Nanobody variants against a DsrE family protein

The target, a DsrE family protein from Candidatus Manganitrophaceae bacterium: MKIGILMSTGPEHQNGHTVFALTEAFLATSHEVHLFLMDDGIFHIVKKNKIGIVAKLEKLLSKQMCVSICTQSAEKRGISESETLSGVQWLSQHTLARIVADSDRFLSFGT

The starting nanobody, numbered sequentially along its chain: DVQLQASGGGSVQAGGSLRLSCVASQNILDINSMGWYRQVPGSQRERVALIGHSFTDYAGSVEGRFTISRDNAKNSIYLQMNNLKPEDSAVYYCRANTRRIYWGQGTQVTVSS

The predicted pose of the binder on its target:
Amino acid sequence: MKIGILMSTGPEHQNGHTVFALTEAFLATSHEVHLFLMDDGIFHIVKKNKIGIVAKLEKLLSKQMCVSICTQSAEKRGISESETLSGVQWLSQHTLARIVADSDRFLSFGT
Amino acid sequence: DVQLQASGGGSVQAGGSLRLSCVASQNILDINSMGWYRQVPGSQRERVALIGHSFTDYAGSVEGRFTISRDNAKNSIYLQMNNLKPEDSAVYYCRANTRRIYWGQGTQVTVSS
Repeated sequence: MKIGILMSTGPEHQNGHTVFALTEAFLATSHEVHLFLMDDGIFHIVKKNKIGIVAKLEKLLSKQMCVSICTQSAEKRGISESETLSGVQWLSQHTLARIVADSDRFLSFGT
Repeated sequence: DVQLQASGGGSVQAGGSLRLSCVASQNILDINSMGWYRQVPGSQRERVALIGHSFTDYAGSVEGRFTISRDNAKNSIYLQMNNLKPEDSAVYYCRANTRRIYWGQGTQVTVSS
């Protein structure tokens, strides 16, 4: 199955641990995962942020596991592409709608 | 290392069409995403279109006019550019995003009024 996940909370929130655990479980059962980060969620993939899940996500990047961010969220926060994990995809916010439409299941972690 | 060979640029009149091609040196199923950027002298490279395993993405300025596609058997991506405008004139670069970023050589697109 194709699983889409939206996370809009930053590394200080426990959602990061839940999302990583779910992602591992989905990949272990041969699902495809697209994790889309927006708002403060983009800080999970900033290289210098040691409390985020960046190192864990880097190990999971594959053709079955895509990590992407909202370009507008990164631009508003002054984050350049060189400051983020290289395997992460910088996408427009319109692409989130396509990810939702193309997913067999979609999960959101915001509040 | 991923080597990228871009082709298909040229000159057209406004309203015309061009199709760009980019061939990768490895299986594109192993590449997280590929895409096209463009650059006018004196400016930074601008994202035009991206394609990955689960997404396509377009800059607002080209949405509805440009279409990115891939052919896994040929290890290639394509950019179909329709209804070209003088503002689309630039050097177009193919980019592959793996654990590292790889760039192809540019191909010039020139759109005259």

All structures and binding outcomes here are computed predictions, not experimental measurements.

1. The starting nanobody is the first reference. Its CDR1 Leu29 grazes target Lys63, and CDR2 Phe55 packs against target His34, Cys66, Gln89 and Leu91. What is the effect of replacing leucine 29 with isoleucine and phenylalanine 55 with leucine? Predicted binding suffers, and no reliable pose emerges. Losing the aromatic ring may cost packing, but either replacement could be responsible.

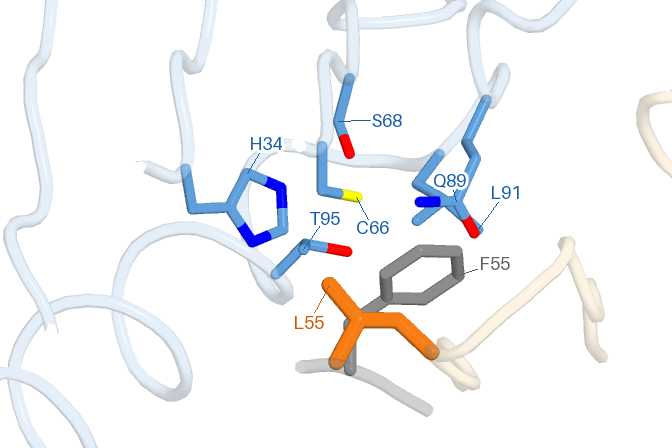
Phenylalanine 55 to leucine near target His34, Cys66, Gln89 and Leu91, with the old side chain gray, the new one orange and target residues blue. Only one of the repeated predictions is pictured each time, with dashes for its possible hydrogen bonds; some don't hold up in repeat predictions, and the text doesn't count them.

2. CDR1 Asn32 brushes target Ser62, Gly87 and Gln89, while CDR3 Asn97 hydrogen-bonds to the target's Val88 backbone. Does changing asparagine 32 to lysine and asparagine 97 to isoleucine enhance binding? No, predicted binding falls, and the pose is uncertain. Isoleucine's side chain cannot hydrogen-bond, though lysine may share the blame.

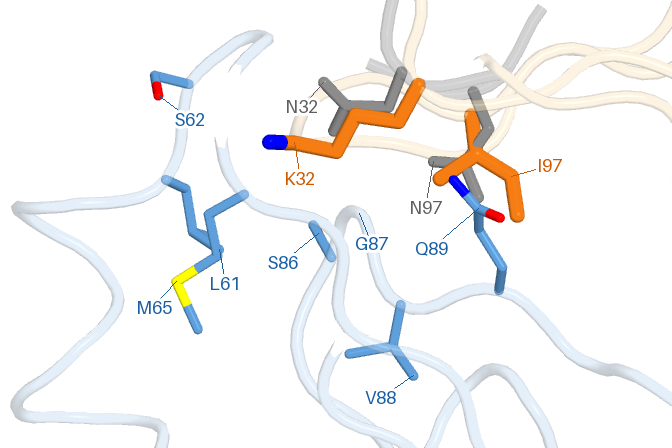
Asparagine 32 to lysine and asparagine 97 to isoleucine near target Ser62, Gly87, Val88 and Gln89.

3. Does changing only asparagine 97 to tyrosine, at that same backbone contact, improve complementarity? No, modelled binding worsens, with no dependable pose. A large ring probably fits poorly against this target loop.

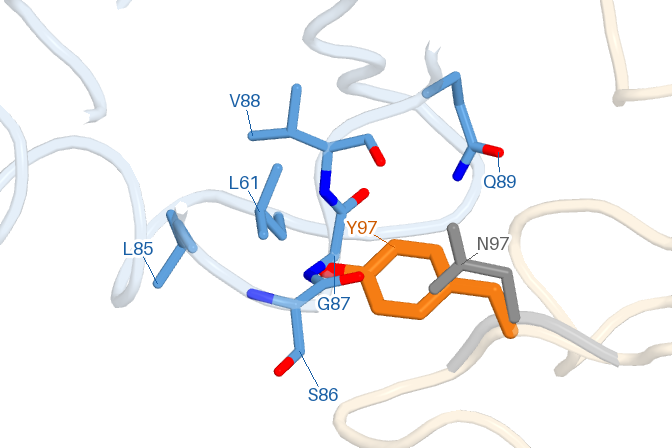
Asparagine 97 to tyrosine, overlaid on the earlier pose, near target Gly87 and Val88.

4. How does changing leucine 29 to glutamate, at the light contact with target Lys63, affect binding? Predicted binding improves, and this variant becomes the reference. Glu29 still only grazes Lys63, but binder Arg99 gains hydrogen bonds to the backbone of target Glu58 and Leu61. A negative charge near the lysine plausibly helps.

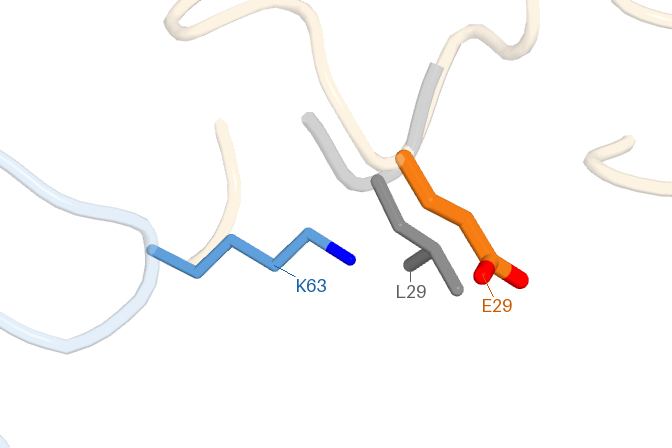
Leucine 29 to glutamate beside target Lys63.

5. In CDR3, Arg95 forms a salt bridge with target Glu81, while Asn97 rests on target Gly87 and bonds to the Val88 backbone. Does changing arginine 95 to lysine and asparagine 97 to aspartate enhance binding? Yes, predicted binding strengthens, and both join Glu29 in the reference. Lys95 has no stable contact and Asp97 merely brushes target Gln89, so the contacts do not explain the gain.

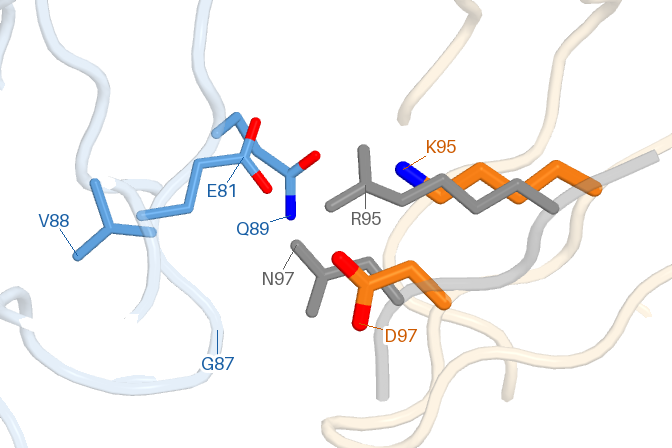
Arginine 95 to lysine and asparagine 97 to aspartate near target Glu81, Gly87, Val88 and Gln89.

6. CDR2 Leu50 lightly touches target Trp90 and Leu91. Does leucine 50 to serine improve complementarity? No, predicted binding is about the same, and the reference stays. The pose shifts: Ser50 hydrogen-bonds to target Gln89, Glu29 forms a salt bridge with target Lys63, and Asn32 engages target Gly87. Binder Ser33, Arg47 and Ser54 lose hydrogen bonds, apparently offsetting these gains.

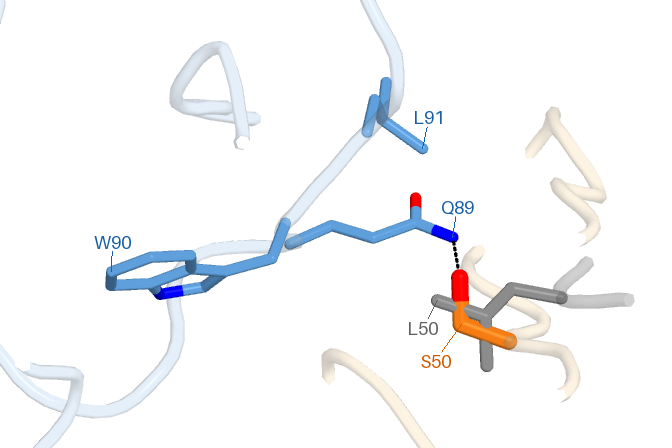
Leucine 50 to serine near target Gln89, Trp90 and Leu91.

7. CDR2 His53 packs against target Lys63. What is the effect of histidine 53 to tyrosine? Predicted binding suffers greatly, and no reliable pose is found. The larger ring may lack room as the reference sits on the target.

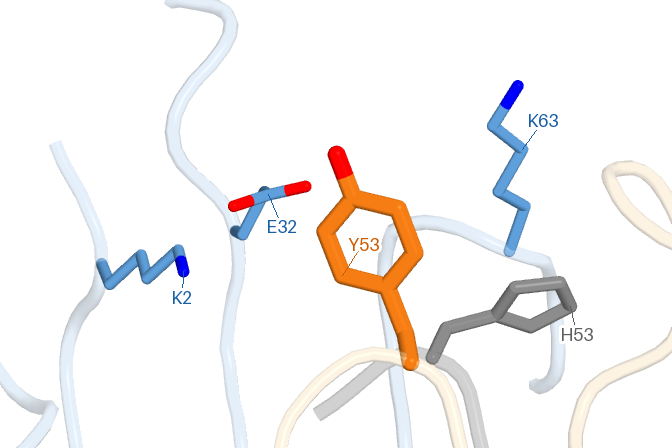
Histidine 53 to tyrosine near target Glu32 and Lys63.

8. CDR1 Ser33 hydrogen-bonds to target Gln89, and His53 lies against target Lys63. Does combining serine 33 to alanine with histidine 53 to tyrosine enhance binding? No, predicted binding drops sharply, leaving the pose unresolved. Alanine removes a bonding hydroxyl, but tyrosine alone already causes a large loss.

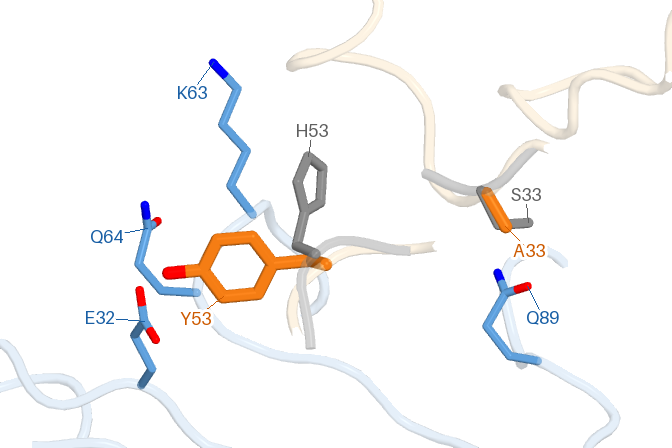
Serine 33 to alanine and histidine 53 to tyrosine, overlaid on the earlier pose, near target Lys63 and Gln89.

9. In CDR2, Ser54 packs against and hydrogen-bonds to target His34, while Tyr58 rests on target Arg98. Do serine 54 to histidine and tyrosine 58 to isoleucine improve complementarity? No, modelled binding is far worse. His54 instead meets target Glu32 and the Lys63 backbone, Ile58 only skims target Ser92 and Arg98, and binder Thr56 loses its backbone bond to Arg98. The looser hold on that helix may contribute.

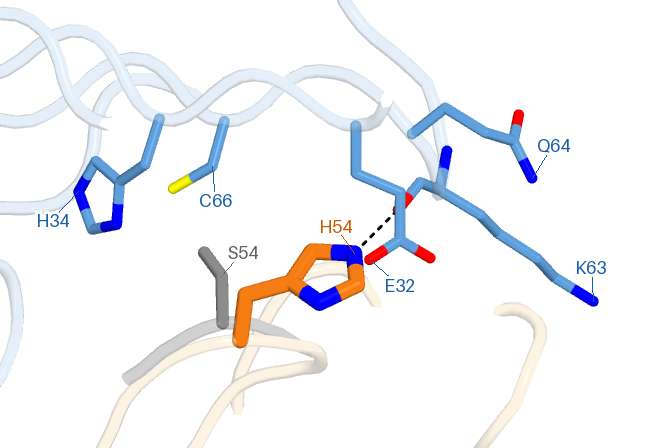
Serine 54 to histidine near target Glu32, His34 and Lys63.

10. CDR3 Arg100 makes no lasting target contact. How does arginine 100 to glycine affect binding? Predicted binding suffers badly, without a dependable pose. Contacts offer no explanation, though glycine could make the loop too flexible.

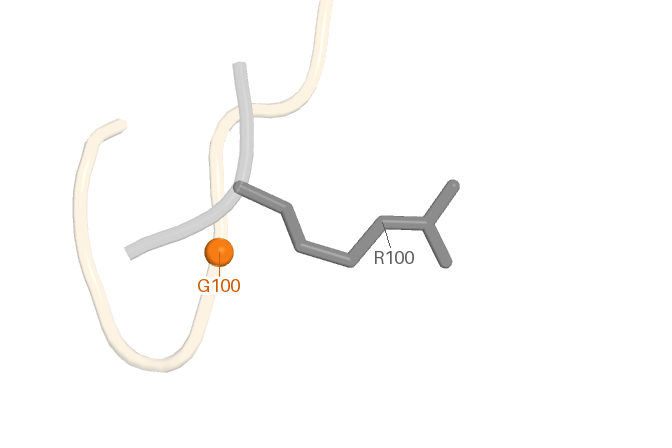
Arginine 100 to glycine, with no target residue close enough to draw.

11. Ser54 bonds to target His34, while CDR2 Asp57 packs against target Leu91 and Thr95 and hydrogen-bonds to Ser92 and Thr95. Does changing serine 54 to alanine and aspartate 57 to glutamate enhance binding? No, predicted binding falls steeply, and the pose is uncertain. Glutamate may overreach aspartate's partners, but the lost serine hydroxyl could also matter.

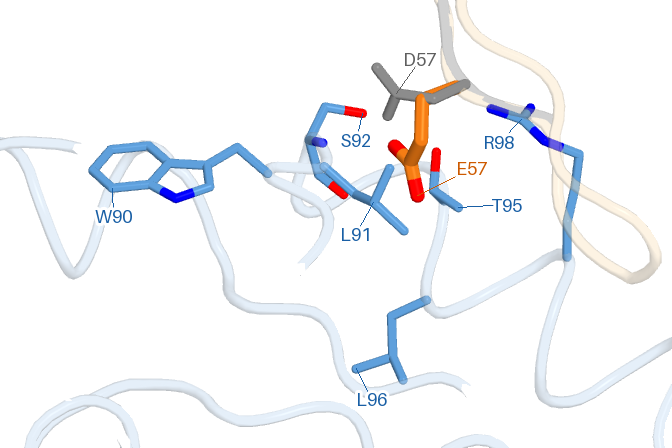
Aspartate 57 to glutamate, overlaid on the earlier pose, near target Leu91, Ser92 and Thr95.

12. Phe55 lies across the target strands bearing His34, Cys66, Gln89 and Leu91. Does phenylalanine 55 to leucine alone improve complementarity? No, computed binding is much worse, with no settled pose. Leucine is hydrophobic too, but probably cannot cover this surface as a flat ring does.

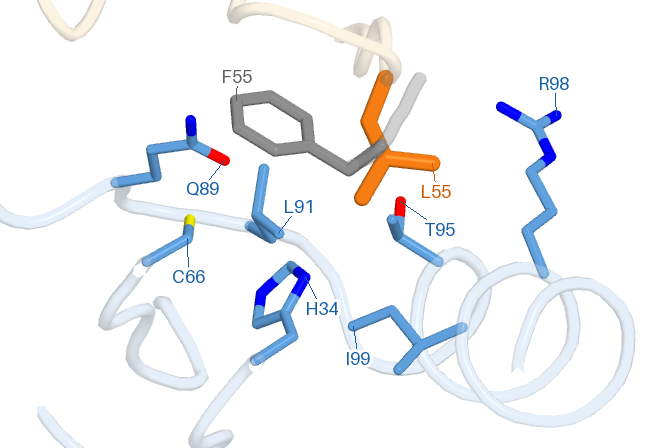
Phenylalanine 55 to leucine near target His34, Cys66, Gln89 and Leu91.

13. What is the effect of phenylalanine 55 to tryptophan at the same patch? Predicted binding suffers greatly, and no reliable pose emerges. With both smaller and larger side chains faring poorly, the site seems to select for shape.

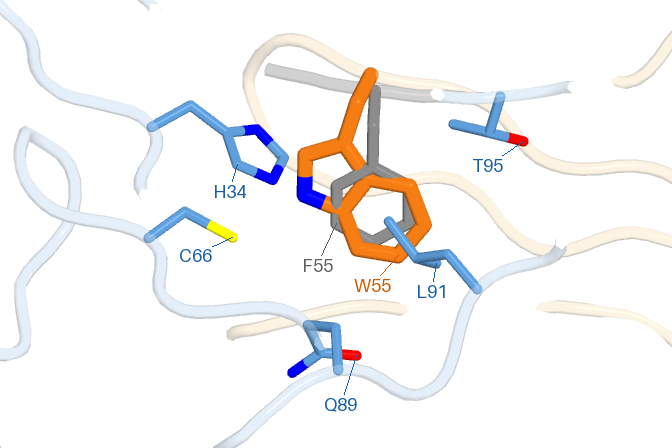
Phenylalanine 55 to tryptophan, overlaid on the earlier pose, near target His34, Cys66 and Leu91.

14. Does changing serine 33 to leucine, where the serine bonds to target Gln89, enhance binding? No, predicted binding drops sharply, and the placement is unresolved. Leucine removes the hydroxyl and adds bulk, probably crowding a polar contact.

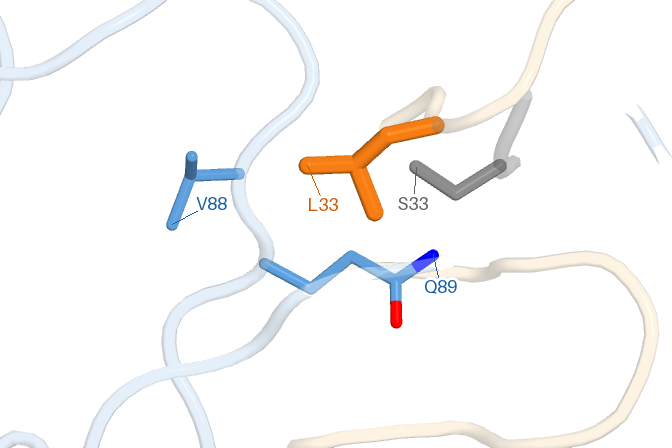
Serine 33 to leucine near target Val88 and Gln89.

15. Glu29 lightly touches target Lys63. Does glutamate 29 to arginine improve complementarity? No, modelled binding worsens. Arg29 holds no stable contact, consistent with repulsion between two positive charges.

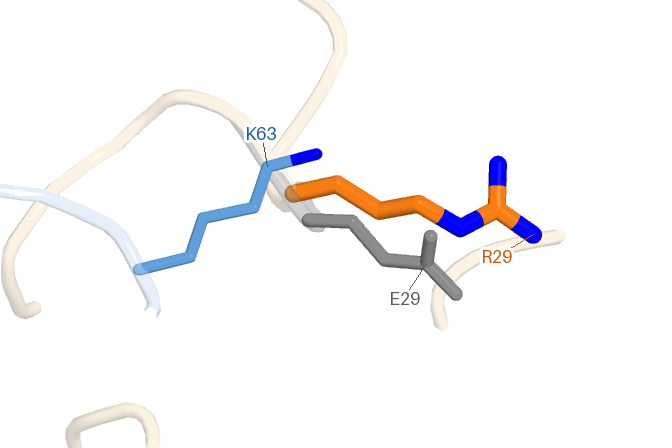
Glutamate 29 to arginine beside target Lys63.

16. Glu29 grazes target Lys63, and Phe55 covers the patch around target Leu91. How do glutamate 29 to tryptophan and phenylalanine 55 to aspartate affect binding? Predicted binding suffers severely, with no dependable pose. One replacement removes an acid near the lysine and the other puts charge on a partly hydrophobic surface; either could be costly.

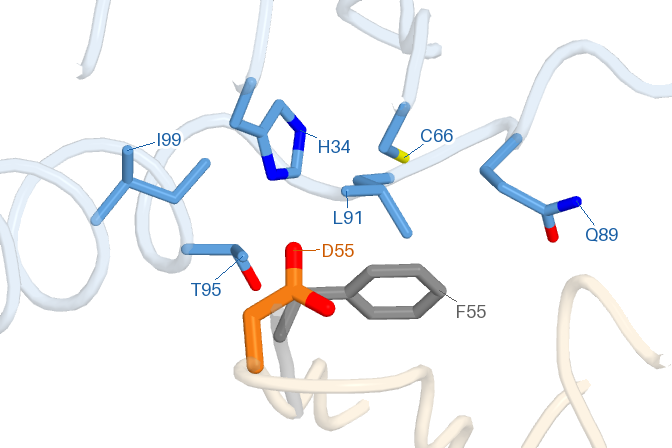
Phenylalanine 55 to aspartate, overlaid on the earlier pose, near target His34, Cys66 and Leu91.

17. Leu50 brushes target Trp90 and Leu91, and His53 packs against target Lys63. Does combining leucine 50 to serine with histidine 53 to tyrosine enhance binding? Yes, predicted binding improves greatly, and both enter the reference. In a shifted pose, Ser50 bonds to target Gln89, Tyr53 packs against target Lys63 and Cys66, and Glu29 forms a salt bridge with Lys63. Ser33 trades Gln89 for the target's Val88 backbone, while binder Arg47 and Ser54 lose hydrogen bonds. Separately, serine is neutral and tyrosine very harmful, so the shift that accompanies serine probably makes room for the ring.

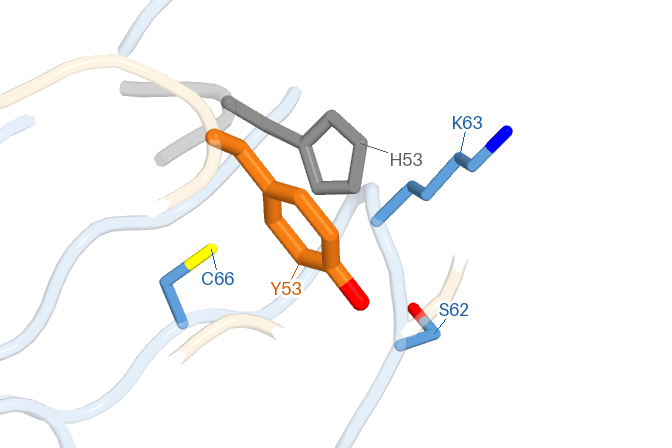
Histidine 53 to tyrosine near target Ser62, Lys63 and Cys66.

18. Asn32 now skims target Cys66, Val67, Gly87 and Gln89, and CDR2 Gly52 grazes Gln89. Do asparagine 32 to histidine and glycine 52 to threonine improve complementarity? No, computed binding is far worse, and the pose is uncertain. Both add bulk near Gln89, where space may be scarce.

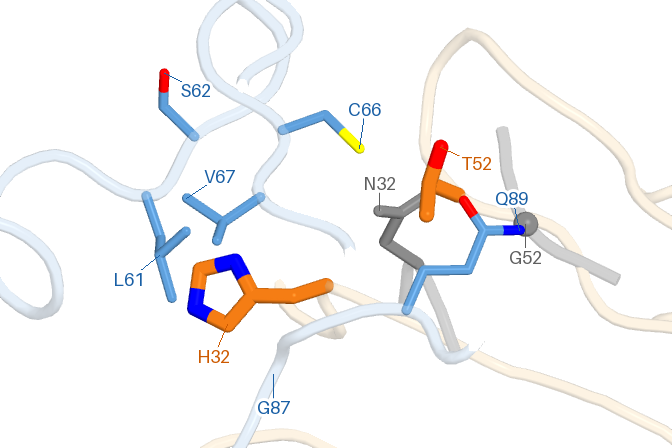
Asparagine 32 to histidine and glycine 52 to threonine near target Cys66, Val67, Gly87 and Gln89.

19. Gly52 lies near target Gln89, while Asp97 now packs against target Ser86 and bonds to the Gly87 backbone. What is the effect of glycine 52 to leucine with aspartate 97 to asparagine? Predicted binding suffers greatly, with no reliable pose. Asparagine is tolerated in earlier references, so crowding by leucine seems likelier, though neither replacement is isolated.

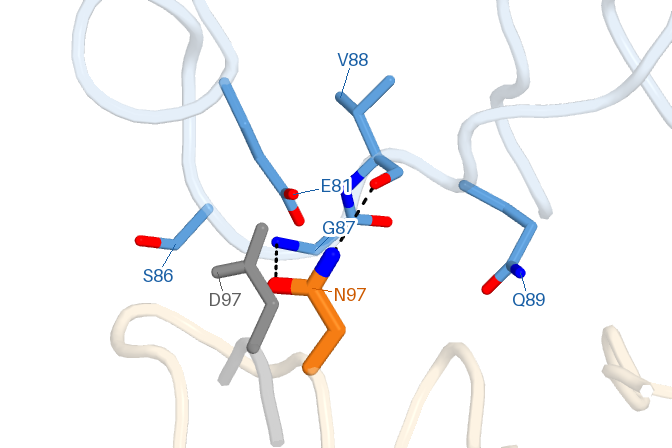
Aspartate 97 to asparagine near target Ser86, Gly87 and Val88.

Variant 17 is the best overall, carrying Glu29, Ser50, Tyr53, Lys95 and Asp97, with a confidently modelled interface and far better predicted binding than the start: DVQLQASGGGSVQAGGSLRLSCVASQNIEDINSMGWYRQVPGSQRERVASIGYSFTDYAGSVEGRFTISRDNAKNSIYLQMNNLKPEDSAVYYCKADTRRIYWGQGTQVTVSS

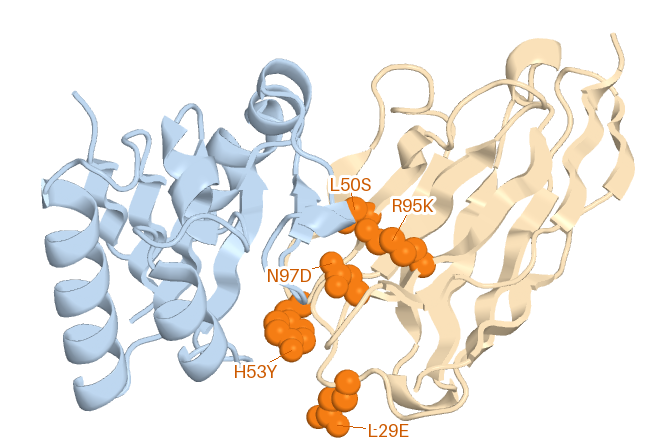
The whole final complex, with the target pale blue, the binder pale orange and side chains that differ from the start as orange spheres.

The predictions favor a CDR2 anchored by Phe55, which finally packs against target His34, Leu91, Thr95, Arg98, Ile99 and Asp102, and by Asp57, bonded to target Ser92 and Thr95. Target Lys63 suits acidic partners, binder Glu29 and Asp30, along with Tyr53 when Ser50 is also present to meet target Gln89. The target's Ser86 to Val88 loop suits small polar side chains at binder positions 33 and 97. Target Glu81 pairs with positive binder residues, Arg47 and Lys95, and hydrogen-bonds to binder Tyr37.

The predictions argue against resizing Phe55, a positive charge at 29, bulk at 33 or 97, glycine at 100, and Tyr53 without Ser50. Enlarging 32 or 52, changing 54 or 58, and lengthening Asp57 also look unfavourable, although that evidence comes only from paired replacements.